The target was a PRD domain-containing protein from Clostridia, with the sequence: MDSEILERLEILHTSGQISEQDKDRTIKAINYLENKLKIKVEKEMGGMFATHLAKALSRIACNEAIEESSEEAEVAVREHPEILREAEILFEDTLGIKDVPKGEINFIAMYMNLLLNS

The starting binder was a nanobody (VHH), numbered sequentially along its chain: EVQLQASGGGLVQPGGSLRLSCAASGITLSNYIVSWYRQAPGKQREVVATIYRSGVALYQDSVEGRFTISRDMAKNTVYLQMNSLKPEDTAVYFCNAKEPYPGGIQYWGQGTQVTVSS

This is the structural model for those sequences.
């Protein structure tokens, strides 16, 4: 896993923006994606993905999950149902988090699309 | 003028293999998200495989492990290798190239028929 991404997650944790569990789950998710998709999560787009995933996990843990999907995220997943499927697998299977609202799943799927085209 | 030309379809027995080709002119396919869609009689068109600008490929669950999408940048061509073909893979197959952002321009090729029958 890229060292700058790890450092960004550590700063989020030490600043109180995410918990230790949110950080650990984000690291697990990124390692999973890098191994499955044969990619590197790095540089600016990798940092944006990692940050948004970590904050999504924090919202979920605090019962502050985004319930409704934005129009932009809806278009992205409608055009790329295969990315939506990957986001679902990430939350349910890799992270073991059930009943994640559509707003959070589609939001992460949108960032996965950006990451896959960086 | 942008053109996507799909070819390589045909009649094969169950368990057989086919390789589809999508050759492009007027655009450079490596700058686009390239997908293979299929449409069987009486069914909605569905995406079966996508290759993103990064080179990462994602697959519909029903074809993962049997189909492989790839690209040849020198020939400006994207391929779909279809192995272990089943009758349910019978469809018209289309290639599609999308700009890498939601709601971007899409280009469609003409279809090529794949028939899997004993």
């Amino acid at each position: 896993m890229d060292s700058e991404i790890l450092e960004r997650l550590e700063i989020l944790h030490t600043s109180g923006q995410i918990s230790e569990q949110d950080k650990d789950r984000t690291i697990k998710a990124i390692n999973y994606l890098e191994n499955k998709l044969k990619i590197k999560v790095e540089k600016e787009m990798g940092g944006m993905f990692a940050t948004h995933l970590a904050k999504a996990l924090s919202r979920i843990a605090c019962n502050e999950a985004i319930e409704e999907s934005s129009e932009e995220a809806e278009v992205a997943v409608r055009e790329h149902p295969e990315i939506l499927r990957e986001a679902e697998i990430l939350f349910e299977d890799t992270l073991g988090i059930k009943d994640v609202p559509k707003g959070e799943i589609n939001f992460i799927a949108m960032y996965m699309n950006l990451l896959l085209n960086s | 003028e942008v053109q996507l030309q799909a070819s390589g379809g045909g009649l094969v027995q169950p368990g057989g293999s086919l390789r589809l080709s999508c050759a492009a002119s007027g655009i450079t396919l490596s700058n686009y998200i390239v997908s293979w869609y299929r449409q069987a009689p009486g069914k909605q068109r569905e995406v079966v495989a996508t290759i993103y600008r990064s080179g990462v490929a994602l697959y519909q669950d029903s074809v993962e492990g049997r189909f492989t999408i790839s690209r040849d940048m020198a020939k400006n061509t994207v391929y779909l290798q279809m192995n272990s073909l089943k009758p349910e893979d019978t469809a018209v197959y289309f290639c599609n190239a999308k700009e890498p952002y939601p709601g971007g321009i899409q280009y469609w090729g003409q279809g090529t028929q794949v028939t899997v029958s004993s």

All structures and outcomes described here were predicted by computation rather than measured, and real binding may differ.

Round 1 introduced V34T in the binder's CDR1, which was predicted to improve binding. Neither valine nor the similarly sized but more polar threonine held a steady contact with the target. Elsewhere, binder V56 lost its contact with target I39, so the contacts did not explain the gain. V34T was carried forward in the running best.

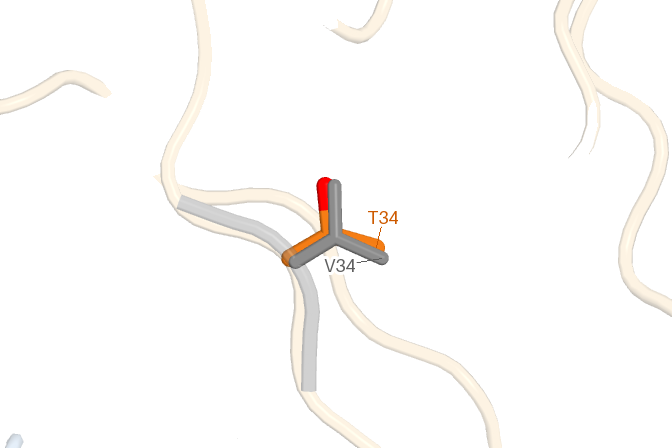
V34T, with no target residue near enough to draw; close-ups show old side chains in gray, new ones in orange and target residues in blue. Throughout, dashed lines are the polar contacts of just the one model drawn; the discussion ignores those that don't recur across predictions.

Round 2 paired I33V in CDR1 with R53K in CDR2, leaving predicted binding about level with the running best, which was retained. The shorter V33 still touched target H80 but no longer reached target N117. K53 kept its own backbone hydrogen bond to N117 but lost the bond that arginine had made to that residue's backbone. Binder V56 regained target I39, and the losses appeared to be either minor or offset.

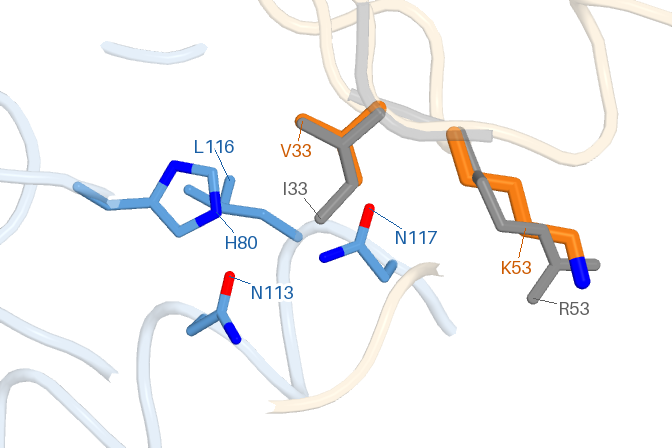
I33V and R53K beside target H80, N113, L116 and N117.

In round 3, the CDR3 substitution G103K was predicted to impair binding severely. The glycine backbone had hydrogen-bonded to target E79, whereas lysine found no steady partner despite its complementary charge. Binder P102 also lost target E72, V75 and A76, although binder Y101 gained target L114 and binder V56 regained target I39. Adding a side chain probably displaced the loop from the target helix.

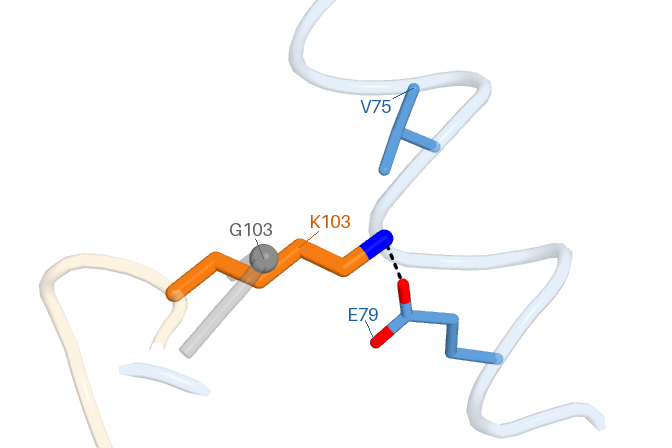
G103K near target V75 and E79, with the old binder laid onto the new pose.

Round 4 combined L58Y in CDR2 with Y101W in CDR3, and the variant was far inferior by the score. L58 had rested against target E82, I83 and E86; tyrosine hydrogen-bonded to E86 but gave up the hydrophobic I83. Position 101 only grazed target E79 with either ring. Among other rearrangements, binder V47 left target P81 and binder T50 lost its hydrogen bond to E82. Crowding at position 58 was a plausible cause, though the substitutions were not separated.

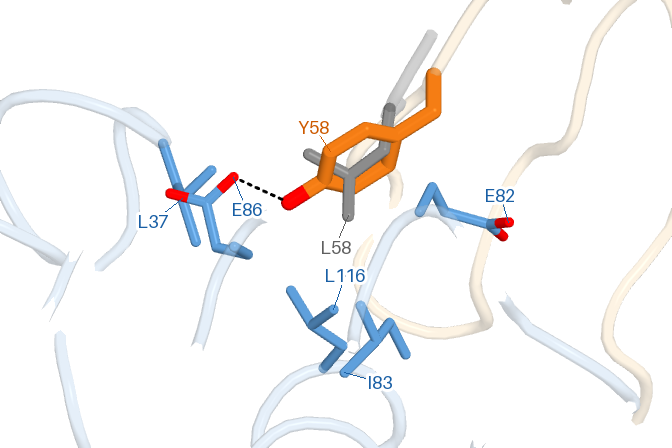
L58Y among target L37, E82, I83, E86 and L116.

With R53M in CDR2 and K98R in CDR3, the round 5 design was expected to be a much weaker binder. R53 had hydrogen-bonded to target N117, and K98 had lain against target E79. Methionine lacks arginine's side-chain hydrogen bond donors, while arginine is bulkier than lysine. The complex could not be modelled reliably, however, so neither the new contacts nor the responsible substitution could be identified.

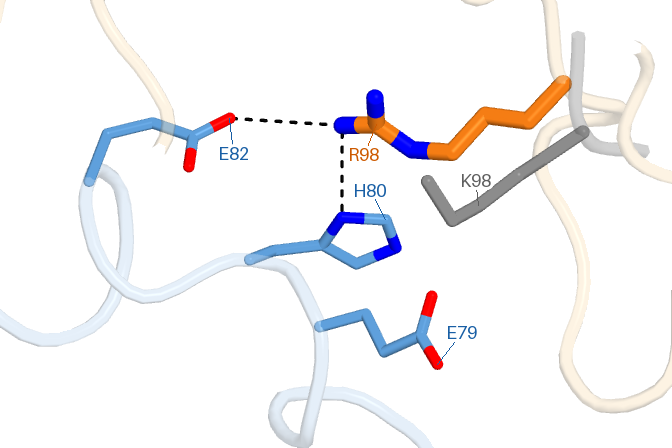
K98R with target E79, H80 and E82.

Round 6 brought S54N in CDR2 and Y101R in CDR3, and the pair was superior to the running best by the score. N54 preserved serine's hydrogen bonding to the backbone of target L116 and added packing against that residue. R101, like tyrosine, only brushed target E79, although its positive charge may have suited the acidic surroundings. The backbone of binder P100 also gained a hydrogen bond to target N113. Both substitutions were carried forward, with their individual contributions unresolved.

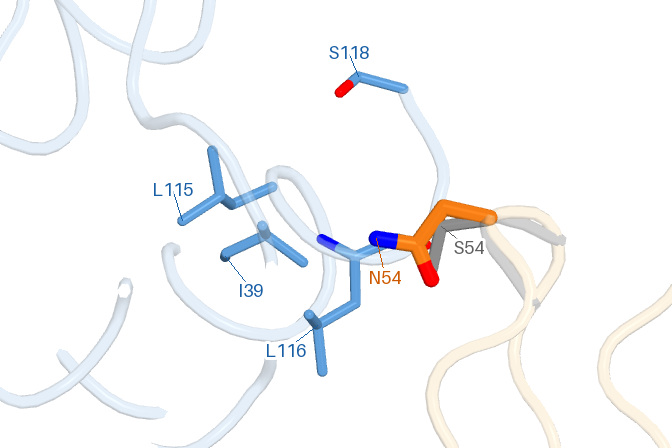
S54N next to target I39, L115, L116 and S118.

G103V, tested alone in round 7, was predicted to impair binding greatly. Valine exchanged glycine's backbone hydrogen bond to target E79 for a marginal contact with target V75. Binder P100 lost its bond to target N113, and binder P102 came away from target E72. A branched side chain restricts backbone geometry and may have prevented the CDR3 turn that glycine allowed.

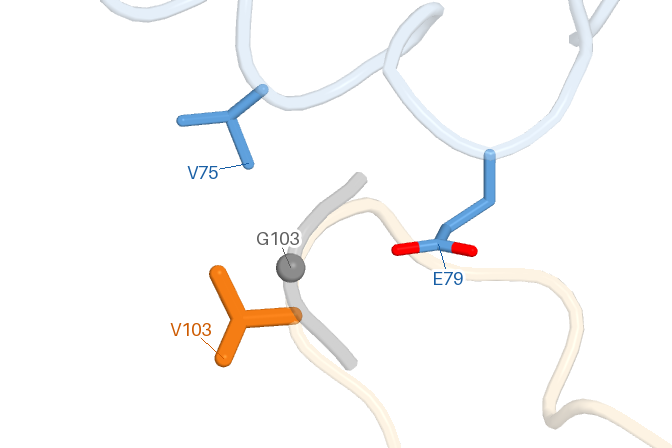
G103V alongside target V75 and E79.

Round 8 made the CDR1 substitutions N31K and I33S, giving a design expected to be a stronger binder. Position 31 had no stable contact with the target before or after. At position 33, isoleucine's packing against target H80 and N117 gave way to a serine hydrogen bond to N117, while binder Y52 picked up contact with H80. A small hydroxyl side chain plausibly suited this polar patch, but a contribution from K31 could not be excluded. Both substitutions entered the running best.

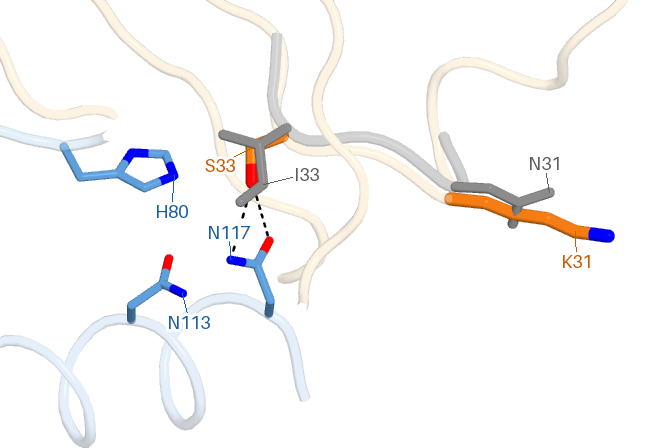
N31K and I33S with target H80, N113 and N117.

The N54E variant of round 9 was far inferior by the score. In CDR2, N54 had sat against target L116 and shared a main-chain hydrogen bond with it; with glutamate, no dependable binding arrangement emerged. A longer, negatively charged side chain may have been poorly accommodated beside a leucine and the backbone carbonyls at the end of the target helix.

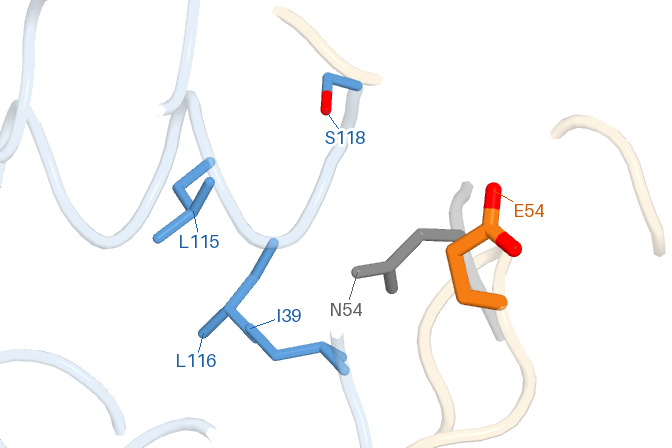
N54E near target I39, L115, L116 and S118.

In round 10, V56I in CDR2 and G103Y in CDR3 were together predicted to impair binding. I56 kept contact with target L116 but traded target L37 for K38. Y103 lay against target E71 and V75 and hydrogen-bonded to E71, in place of glycine's bond to target E79. Binder P100 and P102 lost target N113 and A76, respectively. The ring's new contacts may have only partly repaid the disturbance to CDR3, and the effect of V56I was not isolated.

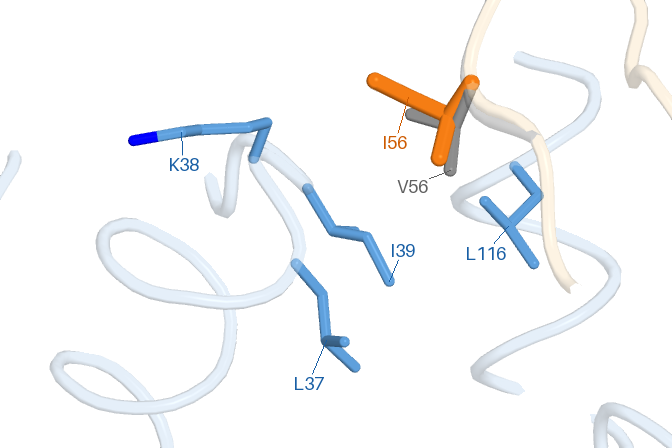
V56I beside target L37, K38, I39 and L116.

Round 11 tested Y52F in CDR2, which was about equivalent by the score and was not adopted. Phenylalanine retained all of tyrosine's packing against target H80, E82, I83, L116 and N117, losing only the hydrogen bond to E82. This suggested that the aromatic ring supplied most of the position's value and that the hydroxyl was dispensable.

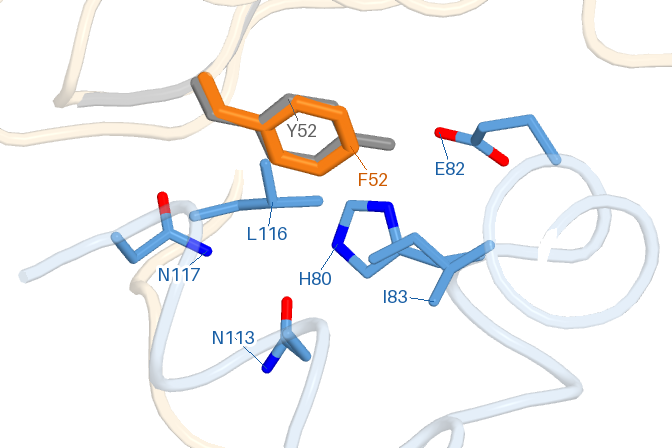
Y52F among target H80, E82, I83, N113, L116 and N117.

The round 12 design, with R101P and G104D in CDR3, was expected to be a weaker binder. Both original residues had only skimmed target E79. P101 gained contact with target L114 and N117, whereas D104 had no lasting partner. Meanwhile, binder S33 and Y52 lost their interactions with N117, and binder T50 lost its packing against target E82. A stiffer loop or an added negative charge could have shifted the binder at the expense of these contacts.

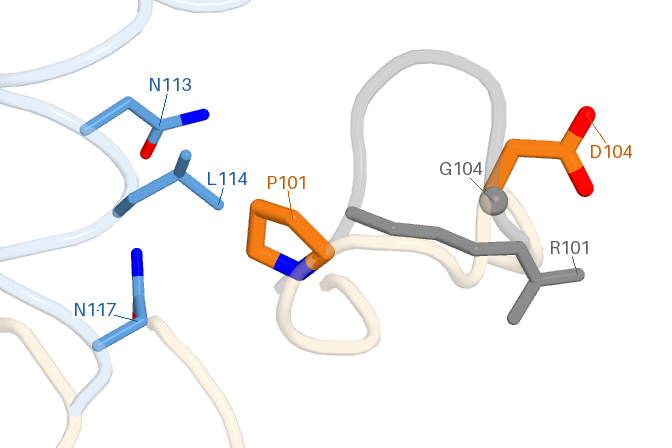
R101P and G104D with target N113, L114 and N117.

Y52R in CDR2 and P100A in CDR3 followed in round 13 and were predicted to impair binding sharply. Y52 had bridged the target segments around I83 and L116, while P100 had touched target N117 and hydrogen-bonded through its backbone to target N113. The variant could not be placed on the target with confidence. Loss of the aromatic surface, loss of proline's rigidity, or both may have been responsible.

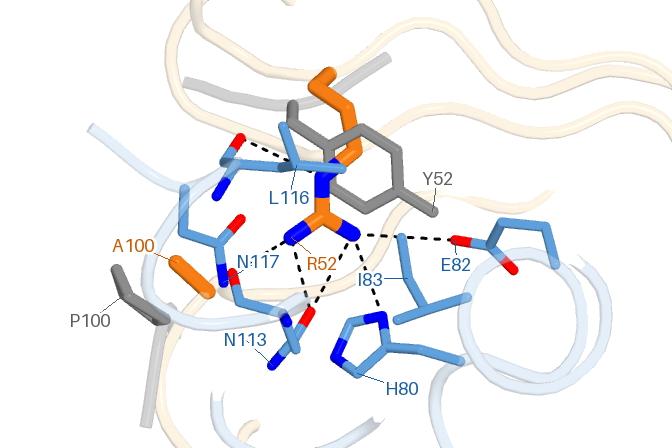
Y52R and P100A near target H80, E82, I83, N113, L116 and N117.

Round 14 introduced L58W in CDR2, with a result far inferior to the running best by the score. Like tyrosine earlier, tryptophan hydrogen-bonded to target E86 and stayed against E82 but lost I83. Binder V47 and T50 lost their packing against target P81 and E82, and binder S33 lost its bond to target N117. Both aromatic replacements were thus consistent with a site that fitted leucine and had little room for a large ring.

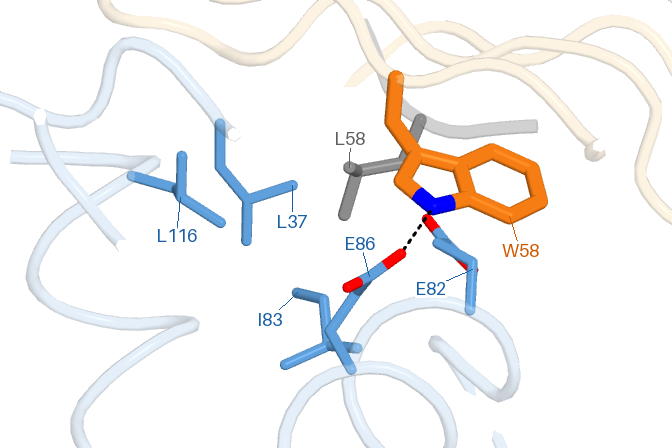
L58W alongside target L37, E82, I83, E86 and L116.

The reversion N54S in round 15 left predicted binding essentially unchanged, and the running best kept N54. Serine preserved the main-chain hydrogen bond with target L116 and replaced asparagine's packing with a side-chain bond to the L116 backbone. Either small polar residue appeared adequate. This hinted that Y101R had mattered in round 6, although CDR1 had changed in the meantime.

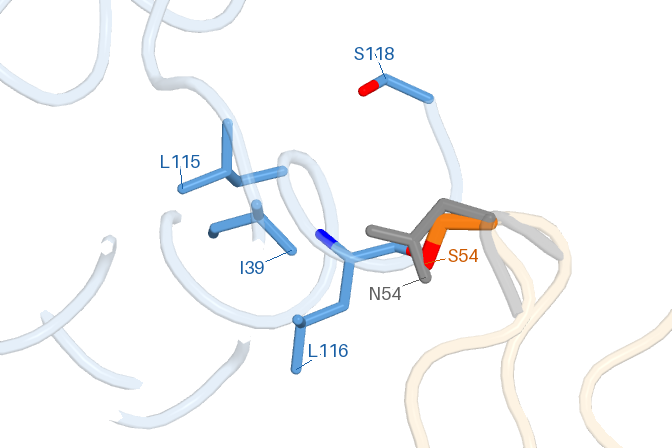
N54S with target I39, L115, L116 and S118.

Round 16 combined S33N in CDR1 with Y52F in CDR2, yielding what was expected to be a much weaker binder. N33 kept a hydrogen bond to target N117 and added one to target H80. However, F52 no longer reached N117, and binder R53 lost both its packing and its backbone bond there. Because Y52F alone had been neutral, the penalty probably came from S33N or from the combination, with new hydrogen bonds gained at the cost of neighboring contacts.

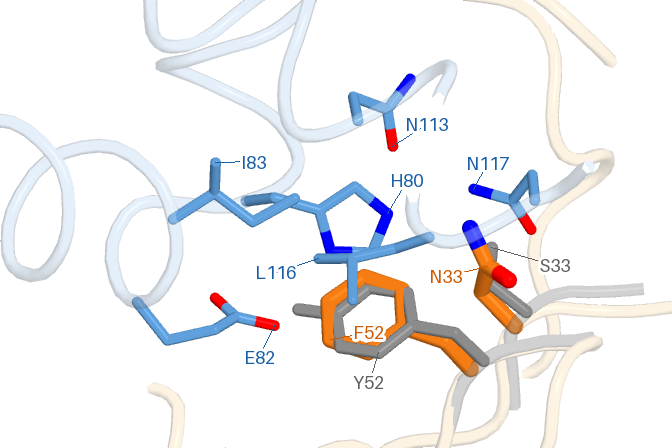
S33N and Y52F beside target H80, E82, I83, N113, L116 and N117.

In round 17, N54S in CDR2 together with G103F in CDR3 was inferior by the score. S54 maintained hydrogen bonding and packing with target L116. F103 leaned on target V75 but lacked glycine's bond to target E79, and binder P100 and P102 again lost target N113 and A76. Since N54S alone had made little difference, G103F was the likely cause. Packing by the ring may explain why the penalty was smaller than with lysine or valine.

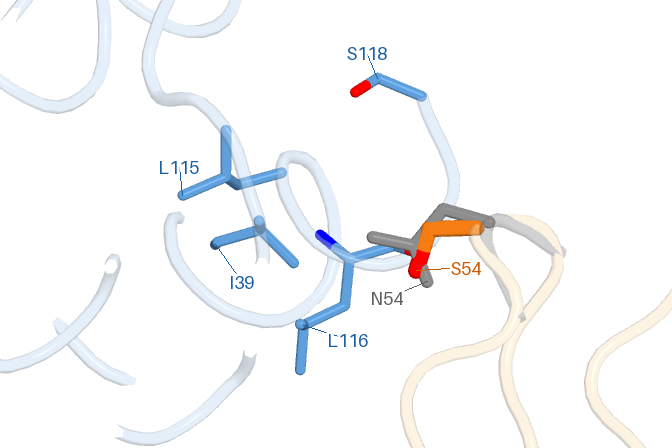
N54S next to target I39, L115, L116 and S118.

The CDR3 substitutions P102W and G103D in round 18 were predicted to impair binding heavily. W102 stayed against target E72 but exchanged target A76 for V75, while D103 lost the bond to target E79 and formed no steady contact. Binder S33, T50 and P100 also lost interactions with target N117, E82 and N113, respectively. Tryptophan's bulk, the removal of glycine and repulsion from the target's glutamates could each have contributed.

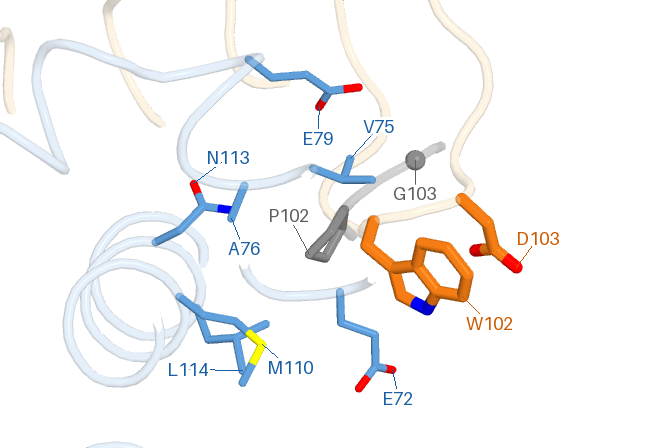
P102W and G103D with target E72, V75, A76, E79, M110, N113 and L114.

Round 19 paired N54P in CDR2 with P102R in CDR3, and the variant was expected to be a far weaker binder. N54 had shared a main-chain hydrogen bond with target L116, and P102 had rested on target E72 and A76. No reliable complex was obtained to show what replaced these contacts. Proline at position 54 removes a backbone hydrogen bond donor, and arginine at 102 replaces a compact ring with a long flexible chain, so either could have been disruptive.

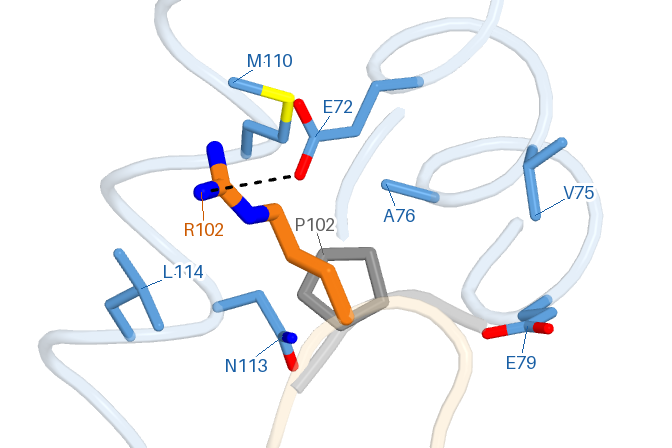
P102R near target E72, V75, A76, E79, M110, N113 and L114.

The best design overall was that of round 8, which carried N31K, I33S, V34T, S54N and Y101R. It was far superior to the starting design by the score, and its interface was predicted with confidence.

Its sequence was: EVQLQASGGGLVQPGGSLRLSCAASGITLSKYSTSWYRQAPGKQREVVATIYRNGVALYQDSVEGRFTISRDMAKNTVYLQMNSLKPEDTAVYFCNAKEPRPGGIQYWGQGTQVTVSS

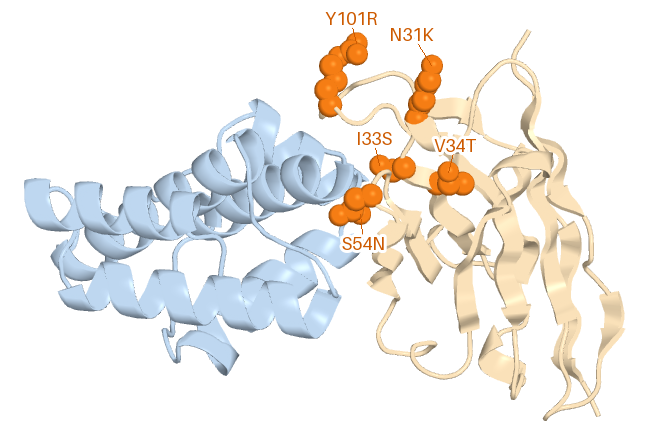
The whole final complex, with the target in pale blue, the binder in pale orange and side chains that differ from the start as orange spheres.

Taken together, the predictions favored a binder whose CDR2 spanned the target's H80 to E86 segment and the helix end at L116 and N117. This called for an aromatic ring at binder position 52, where tyrosine and phenylalanine served about equally, leucine at 58 against target I83, and a small neutral polar residue at 54, serine or asparagine, with its backbone bonded to target L116. Target N117 was held by binder S33, R53 and P100, and a variant with valine at 33 and lysine at 53 was tolerated earlier in the series. Binder V47, T50 and D61 met target P81, E82 and R85, the last through a salt bridge, but were never varied.

In CDR3, the predictions favored glycine at 103, with its backbone bonded to target E79, which binder K98 and Q106 also contacted. Every design that replaced this glycine fared worse. The prolines at 100 and 102 appeared worth keeping too, although they were changed only in pairs. T34, K31 and R101 belonged to the favored design while making little or no direct contact. The changes to avoid were any of the tested side chains at 103, large aromatics at 58, glutamate at 54 and, less certainly, proline at 54, arginine at 52 and asparagine at 33. A new hydrogen bond or contact generally did not improve predicted binding when it came at the cost of established contacts nearby.